Engineer: The target is an antitoxin Xre/MbcA/ParS-like toxin-binding domain-containing protein from Comamonadaceae, and the binder is a 120-residue nanobody.

Target sequence: MRMTSNQVLTHSALRAGALLGLSHAALAQALGLDQSTASAMEHGLAELQGDTPSGQLALTLIKIYQSLTANVGGDEQACKQWVCSHNTGLVGTPALLMQSEGGLNAVLAYLQSMDAPQGR

Starting design: QVQLVESGGGLVQAGGSLRLSCAASGSGLSILRMGWYRQAPGKQRELVAAIDVTGDTEYGDFVKGRFTISRGNAKNTVYLQMNSLSVEDTAVYYCAALNVLRGRNLERYWGQGTQVTVSS

Folding the sequences together gives this model.
């Protein structure tokens, strides 16, 4: 077994953050991690655990990435542009909202509302 | 509960090709990584190939470019294209998925396995 489950979670979260265009500092803030722990994770010296608050935030971030990339047809630059631009539906910039308390869940809920068919 | 359904195994002559498929089903699926492991008689189960939600792949060292894992158009489906098969590739091939159970615990699930037999 090459990677453990927590290693997979950690790797996927770091990669999702990069694909969304989040700085290392923004990603650490979004996951509720101090900078030393986040740096250790990037060097393979620490792991997220799925049953912790930071692990759950990481799972939410990964779901944001999946939902956003589906909405833009896999266009990586469109994902990054969306994350850094003001969004009138969210009344804010997704990158900044992701760093606030409850913000990852709010962004995910917004993206999931766009996935559902809308009647008139 | 997650169910993994494998297909595509069988008997093939050395130098030939096979394509394995695996589909995951169940309610509330949030699969971070899917892939294939194999086990030959008297040997430990070893990674063949895996692909995560961000599209990143990992291959066992013995693969040496001969196999390719990909995601299908259907959600939670993966394929393993196996080319240039040799007798050493004879094994039971297991689909594996790392799933987030109800957004908390990471659990690994296994298929029943499909036999691949390479004759000289």
């Amino acid at each position: 077994m090459r990677m453990t489950s927590n290693q997979v979670l950690t790797h996927s979260a770091l990669r999702a953050g990069a694909l969304l265009g989040l700085s290392h500092a923004a990603l650490a803030q979004a996951l509720g991690l101090d900078q030393s722990t986040a740096s250790a994770m990037e060097h393979g010296l620490a792991e997220l655990q799925g049953d912790t608050p930071s692990g759950q935030l990481a799972l939410t971030l990964i779901k944001i990435y999946q939902s956003l990339t589906a909405n833009v047809g896999g266009d990586e630059q469109a994902c990054k542009q969306w994350v850094c631009s003001h969004n009138t539906g969210l009344v804010g910039t997704p990158a900044l909202l992701m760093q606030s308390e409850g913000g990852l869940n709010a962004v995910l809920a917004y993206l999931q509302s766009m996935d559902a068919p809308q009647g008139r | 509960q997650v169910q993994l359904v494998e297909s595509g195994g069988g008997l093939v002559q050395a130098g030939g090709s096979l394509r394995l498929s695996c589909a995951a089903s169940g309610s509330g699926l949030s699969i971070l990584r899917m892939g294939w492991y194999r086990q030959a008689p008297g040997k430990q189960r070893e990674l063949v190939a895996a692909i995560d939600v961000t599209g990143d792949t990992e291959y066992g060292d013995f693969v040496k470019g001969r196999f390719t894992i990909s995601r299908g158009n259907a959600k939670n489906t993966v394929y393993l294209q196996m080319n240039s098969l040799s007798v050493e590739d004879t094994a039971v091939y297991y689909c594996a998925a790392l799933n987030v159970l109800r957004g908390r615990n990471l659990e690994r699930y296994w298929g029943q396995g499909t036999q691949v037999t390479v004759s000289s």

How does this design sit on the target?

Analyst: The structures and binding effects are all computed, and none of these nanobodies has been made or measured. Numbering is sequential along each chain, without an antibody scheme.

In CDR2, binder D52, T54 and D56 hydrogen-bond to target S12, R15 and H11 respectively, all on one helix, while binder V53 rests on target Q66. In CDR1, binder L32 lies against target L9, L59 and I62, and binder R33 against target V8. In CDR3, binder L98 meets target S5 and V8, binder V100 meets target L59, and binder L106 meets target S5 and L9. This design is our first reference, meaning the best so far, on which each variant is built.

Engineer: Does L98F make the binder stick better to the target?

Analyst: No, predicted binding is far worse. The CDR3 leucine fits against target S5 and V8, whereas the phenylalanine variant has no reliable placement. A larger, rigid ring may not fit so close to the helix.

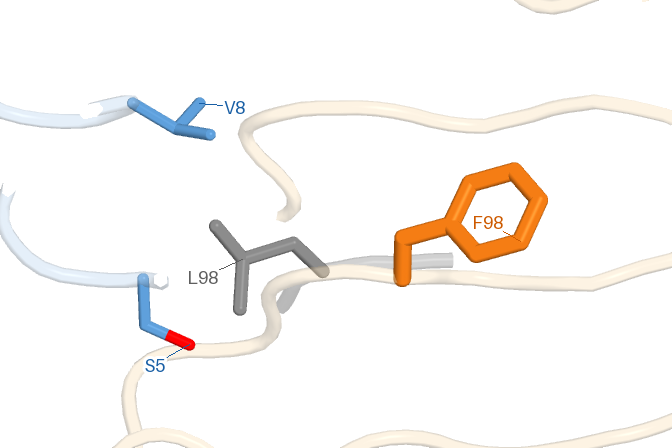
Binder L98F, with the old side chain in gray, the new one in orange and target S5 and V8 in blue. The close-ups each come from a single predicted structure, whose polar contacts are dashed; the text goes by what most predictions agree on, which may be fewer bonds.

Engineer: Is D56L a gain-of-affinity substitution?

Analyst: No, it reduces predicted affinity. The CDR2 aspartate hydrogen-bonds to target H11 and lies against target R15. With leucine, the binding arrangement is uncertain. Its side chain offers neither a hydrogen bond nor a negative charge beside the arginine, which could explain the loss.

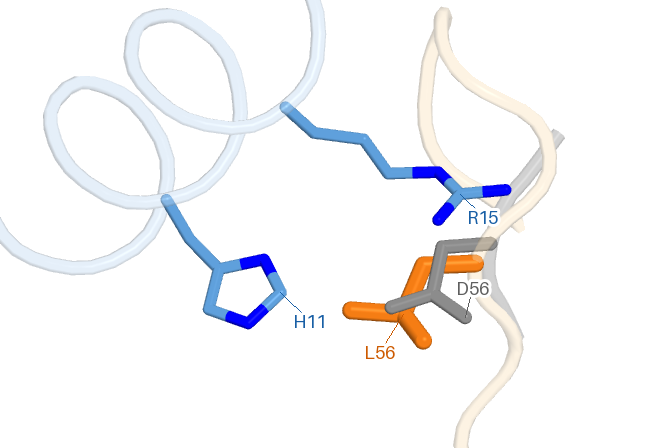
Binder D56L beside target H11 and R15.

Engineer: How does D56S alter the interaction?

Analyst: The modelled interaction is greatly diminished, and no dependable pose emerges. Serine can hydrogen-bond, but it is shorter than aspartate and neutral, so it may fail both to reach target H11 and to complement target R15.

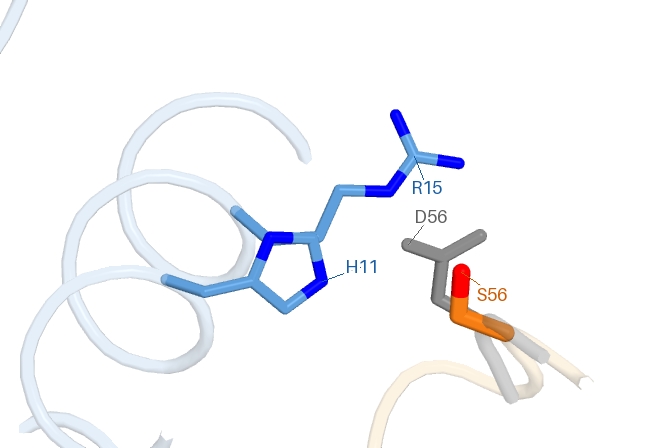
Binder D56S with target H11 and R15.

Engineer: How does binding shift, if at all, with D56N?

Analyst: It is predicted to shift sharply downward. Asparagine keeps nearly the shape of aspartate and can still hydrogen-bond, yet the variant cannot be placed with confidence. That points to the negative charge near target H11 and R15 as the useful feature.

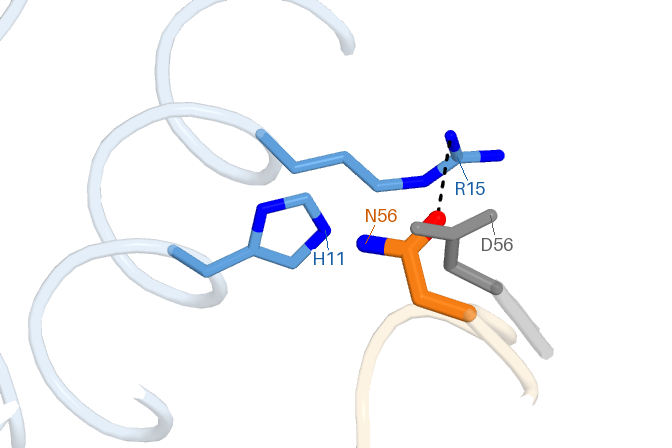
Target H11 and R15 around binder D56N.

Engineer: Explain what D56Q does to binding.

Analyst: It severely impairs computed binding and leaves the pose unresolved. Glutamine is a longer neutral amide, and extra reach toward target H11 and R15 apparently cannot replace the carboxylate.

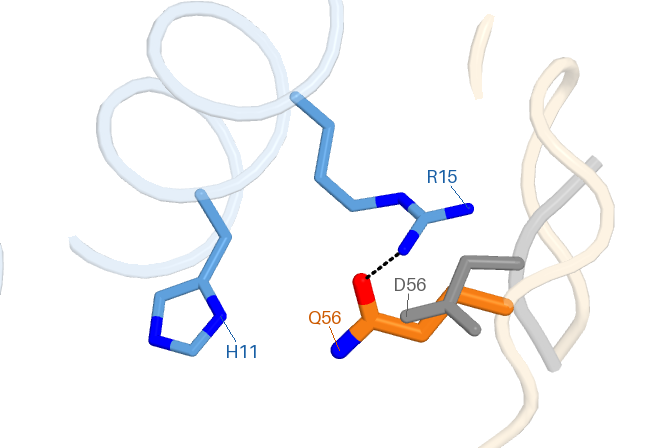
Binder D56Q near target H11 and R15.

Engineer: Would the binder bind better or worse after L106F?

Analyst: Neither, it is expected to be similar. In CDR3, phenylalanine keeps the leucine's contacts with target S5 and L9 and adds target G50, while binder L32 gains target V8. There seems to be room for a ring, but the added contacts bring no clear benefit, so the reference keeps leucine.

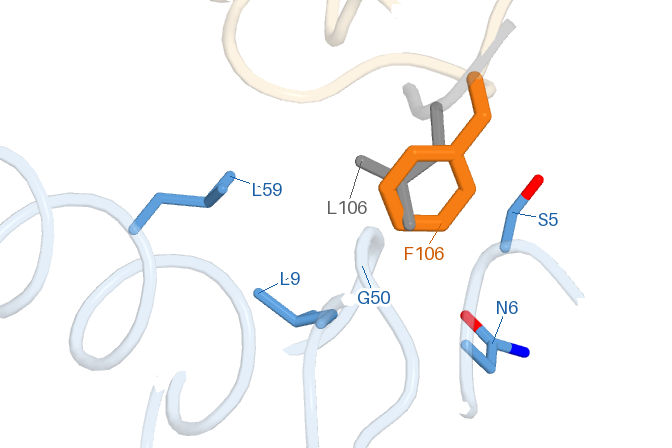
Binder L106F among target S5, N6, L9, G50 and L59.

Engineer: Does D56G give the binder a better hold?

Analyst: No, it makes predicted binding much worse, with no trustworthy pose. Glycine removes the side chain that meets target H11 and R15, and it may also loosen CDR2.

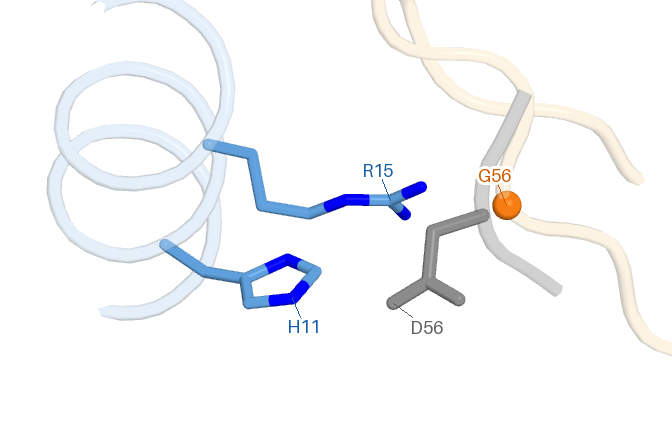
Binder D56G alongside target H11 and R15.

Engineer: Does V53T raise affinity?

Analyst: No, computed affinity falls steeply. This CDR2 valine rests on target Q66, and the threonine variant has no convincing fit. The two residues are similar in size and branching, so the likely problem is a hydroxyl where a nonpolar methyl used to sit.

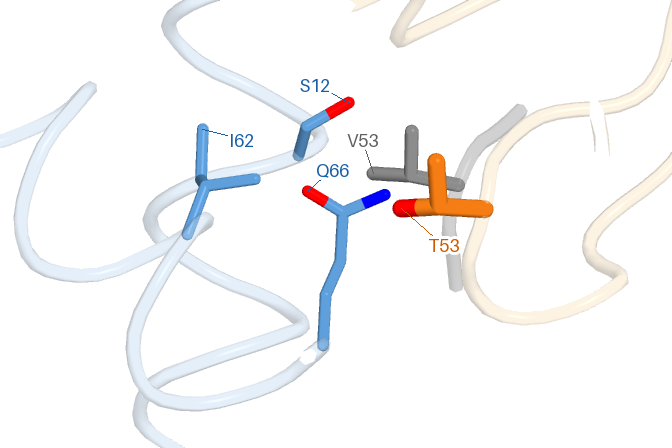
Binder V53T laid onto the earlier design's pose, with target S12, I62 and Q66.

Engineer: State how R33N alters the interaction.

Analyst: The predicted interaction is enhanced. Arginine and asparagine at this CDR1 position both lie against target V8, so the contacts do not explain the gain. A compact, neutral side chain may be easier to accommodate beside a valine than a long, charged one. The R33N variant becomes the reference.

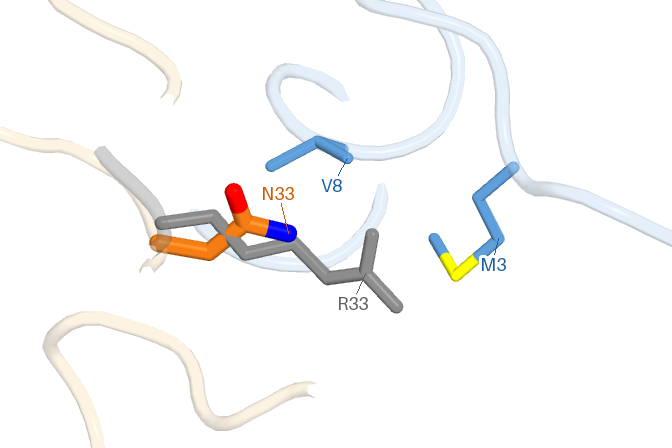
Binder R33N next to target M3 and V8.

Engineer: With R33N in place, which way does binding shift with L98Q?

Analyst: It shifts far downward in the prediction. The leucine's packing against target S5 and V8 gives way to an uncertain pose. Glutamine puts a polar amide at a nonpolar contact, and together with L98F this suggests that both shape and hydrophobicity matter here.

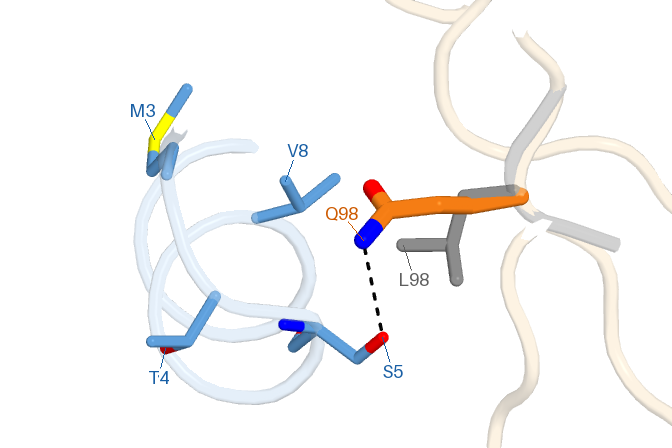
Binder L98Q with target M3, T4, S5 and V8.

Engineer: What does G103T do to binding?

Analyst: It strongly impairs modelled binding. This CDR3 glycine has no consistent contact with the target, and the variant has no reliable pose, so contacts offer no explanation. The loop may need a backbone turn that glycine allows and branched threonine resists.

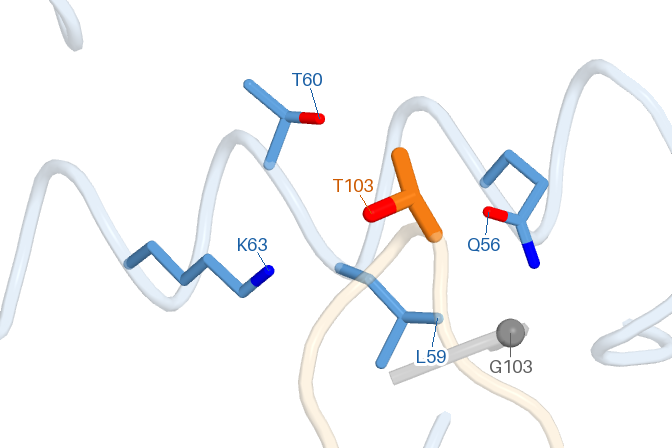
Binder G103T laid onto the earlier design's pose, with target Q56, L59, T60 and K63.

Engineer: Is binding better or worse after R104F?

Analyst: Much worse, according to the prediction. The CDR3 arginine makes no lasting contact with the target, and with phenylalanine the complex is poorly defined. No specific lost contact accounts for this, though a bulky ring might disturb the loop or obstruct its approach.

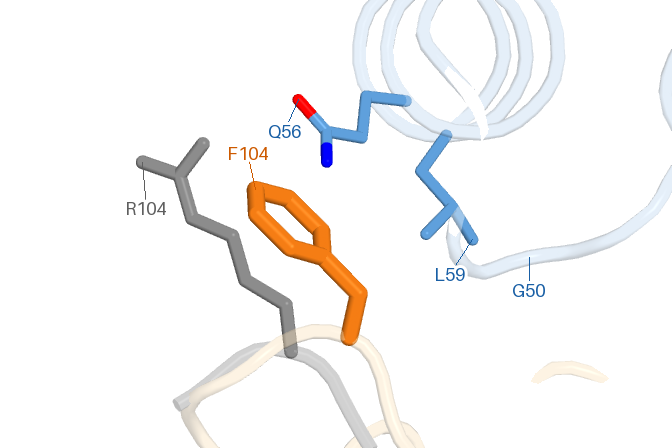
Binder R104F near target G50, Q56 and L59.

Engineer: Does R108F help the binder stick?

Analyst: No, binding is expected to be far worse. This CDR3 arginine only grazes target M3, T4 and S5, and the variant cannot be positioned reliably. Such light contacts hardly explain so large a loss, so arginine may instead support the loop's shape.

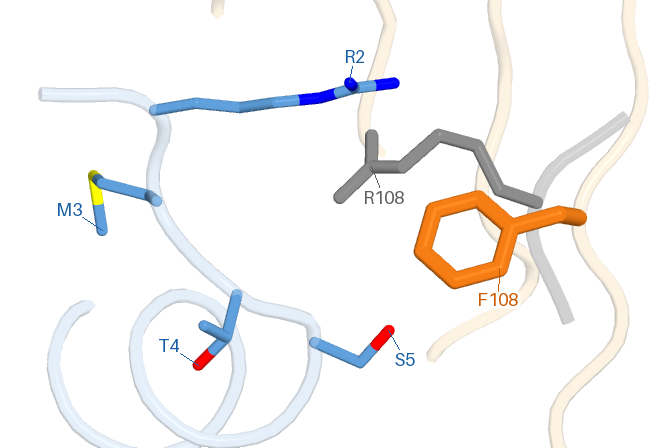
Binder R108F laid onto the earlier design's pose, with target R2, M3, T4 and S5.

Engineer: Is R104G a gain-of-affinity substitution?

Analyst: Yes, predicted affinity improves greatly. Where arginine has no stable partner, glycine brushes target G50, D51, Q56 and L59, although binder L32 loses its contact with target L59. The new contacts are faint, so the gain more plausibly comes from removing bulk or freeing the backbone to settle near the target. The reference now carries R33N and R104G.

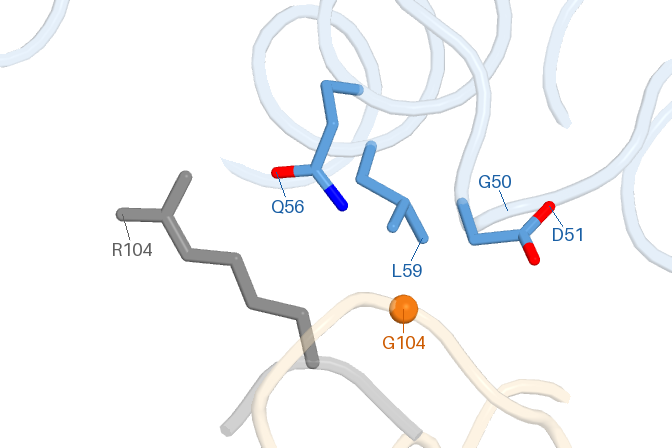
Binder R104G with target G50, D51, Q56 and L59.

Engineer: How does E58Q change the interaction?

Analyst: The computed interaction is greatly diminished. In the reference, this CDR2 glutamate lies against target M1 and R2 and hydrogen-bonds to the backbone of R2. Glutamine bonds to the backbone of target M1 instead and rests on target M3, while binder framework residue L47 loses target R2. The negative charge probably helps hold that arginine and the target's N-terminal tail in place.

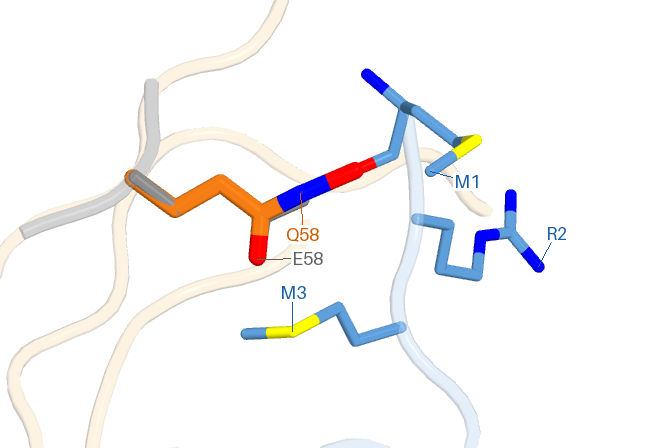
Binder E58Q beside target M1, R2 and M3.

Engineer: Does binding shift with G104S?

Analyst: It shifts steeply downward in the model. Serine trades glycine's light touches for firmer contact with target Q56, and binder L32 regains target L59, but binder E58 loses its hydrogen bond to the backbone of target R2. Even a small side chain here may alter how the nanobody sits.

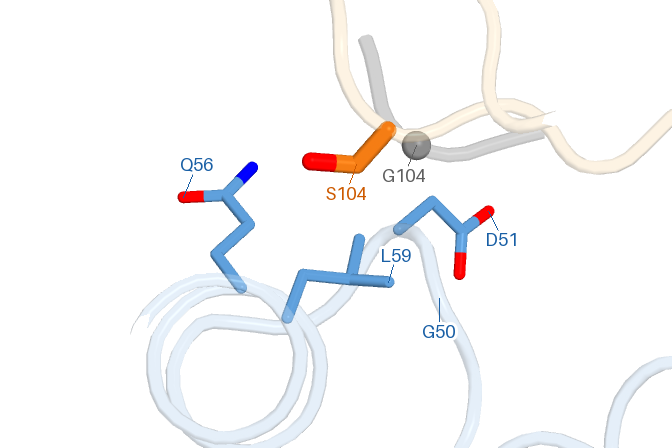
Binder G104S among target G50, D51, Q56 and L59.

Engineer: Explain the effect of T54S on binding.

Analyst: It badly impairs predicted binding. The CDR2 threonine hydrogen-bonds to target R15 and nestles among target R15, A16, L19 and Y65, whereas the serine variant has no secure placement. Serine keeps the hydroxyl but lacks the methyl, which probably fills this patch and helps orient the hydrogen bond.

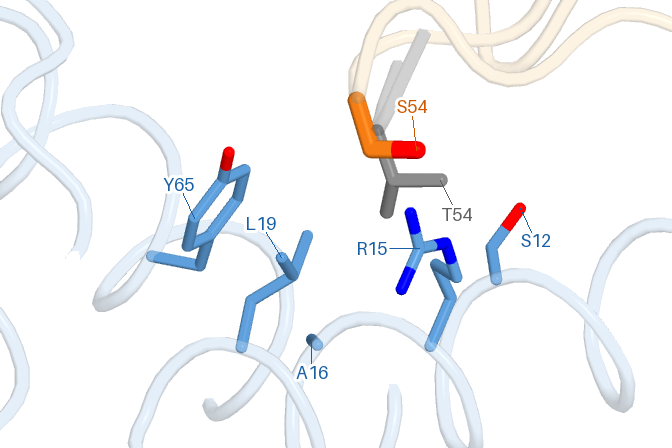
Binder T54S with target S12, R15, A16, L19 and Y65.

Engineer: Would the binder bind better or worse after E58Y?

Analyst: Far worse, as modelled. Tyrosine gives up the glutamate's hold on target M1 and R2 to lie against target M3 and hydrogen-bond to target H11. Binder V53 gains target I62 and binder T54 gains target S12, but binder L47 loses target R2 and binder D52 loses its hydrogen bond to target S12. As with glutamine, new contacts apparently cannot make up for releasing target R2.

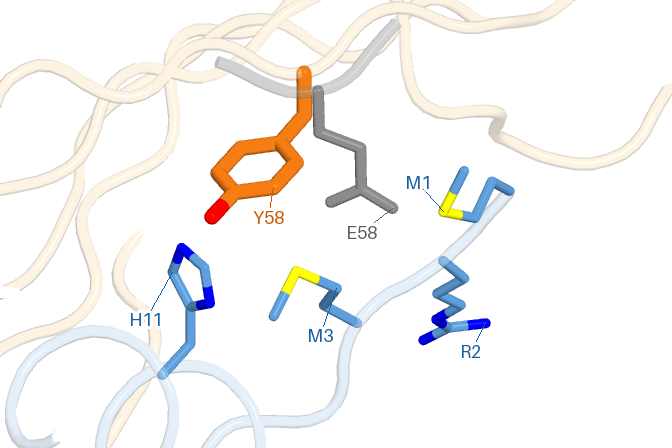
Binder E58Y near target M1, R2, M3 and H11.

Engineer: Which design comes out best overall?

Analyst: The one carrying R33N and R104G. It is predicted to bind far better than the start, and its interface is modelled with confidence.

Its sequence is: QVQLVESGGGLVQAGGSLRLSCAASGSGLSILNMGWYRQAPGKQRELVAAIDVTGDTEYGDFVKGRFTISRGNAKNTVYLQMNSLSVEDTAVYYCAALNVLRGGNLERYWGQGTQVTVSS

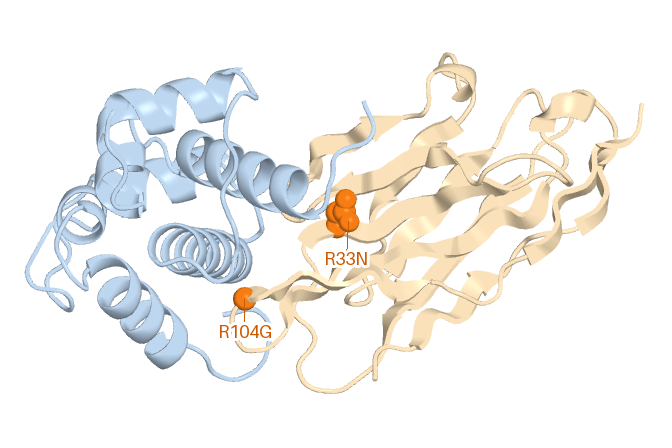
The whole final complex, with the target in pale blue, the binder in pale orange and the side chains that differ from the start as orange spheres.

Engineer: What does this target want from a binder?

Analyst: The predictions favor a CDR2 closely matched to the target's first helix and N-terminal tail. That means binder D52 bonding to target S12, acidic binder D56 beside target H11 and R15, and acidic binder E58 at target R2, which binder L47 also touches. They favor nonpolar valine at binder position 53, and threonine, with both its hydroxyl and its methyl, at 54.

Binder L32, L98, V100 and L106 supply nonpolar packing around target S5, V8, L9 and L59. Leucine is preferred at binder position 98, while 106 accepts leucine or phenylalanine. Asparagine is favored over arginine at binder position 33, and CDR3 does best with glycine at 103 and 104 and arginine at 108, despite their slight or absent contacts.

The predictions argue against neutralizing binder position 56 or 58, making 53 polar, trimming 54, putting a ring or an amide at 98, adding a side chain at 103 or 104, or placing phenylalanine at 108. Extra contacts alone are no sign of better predicted binding.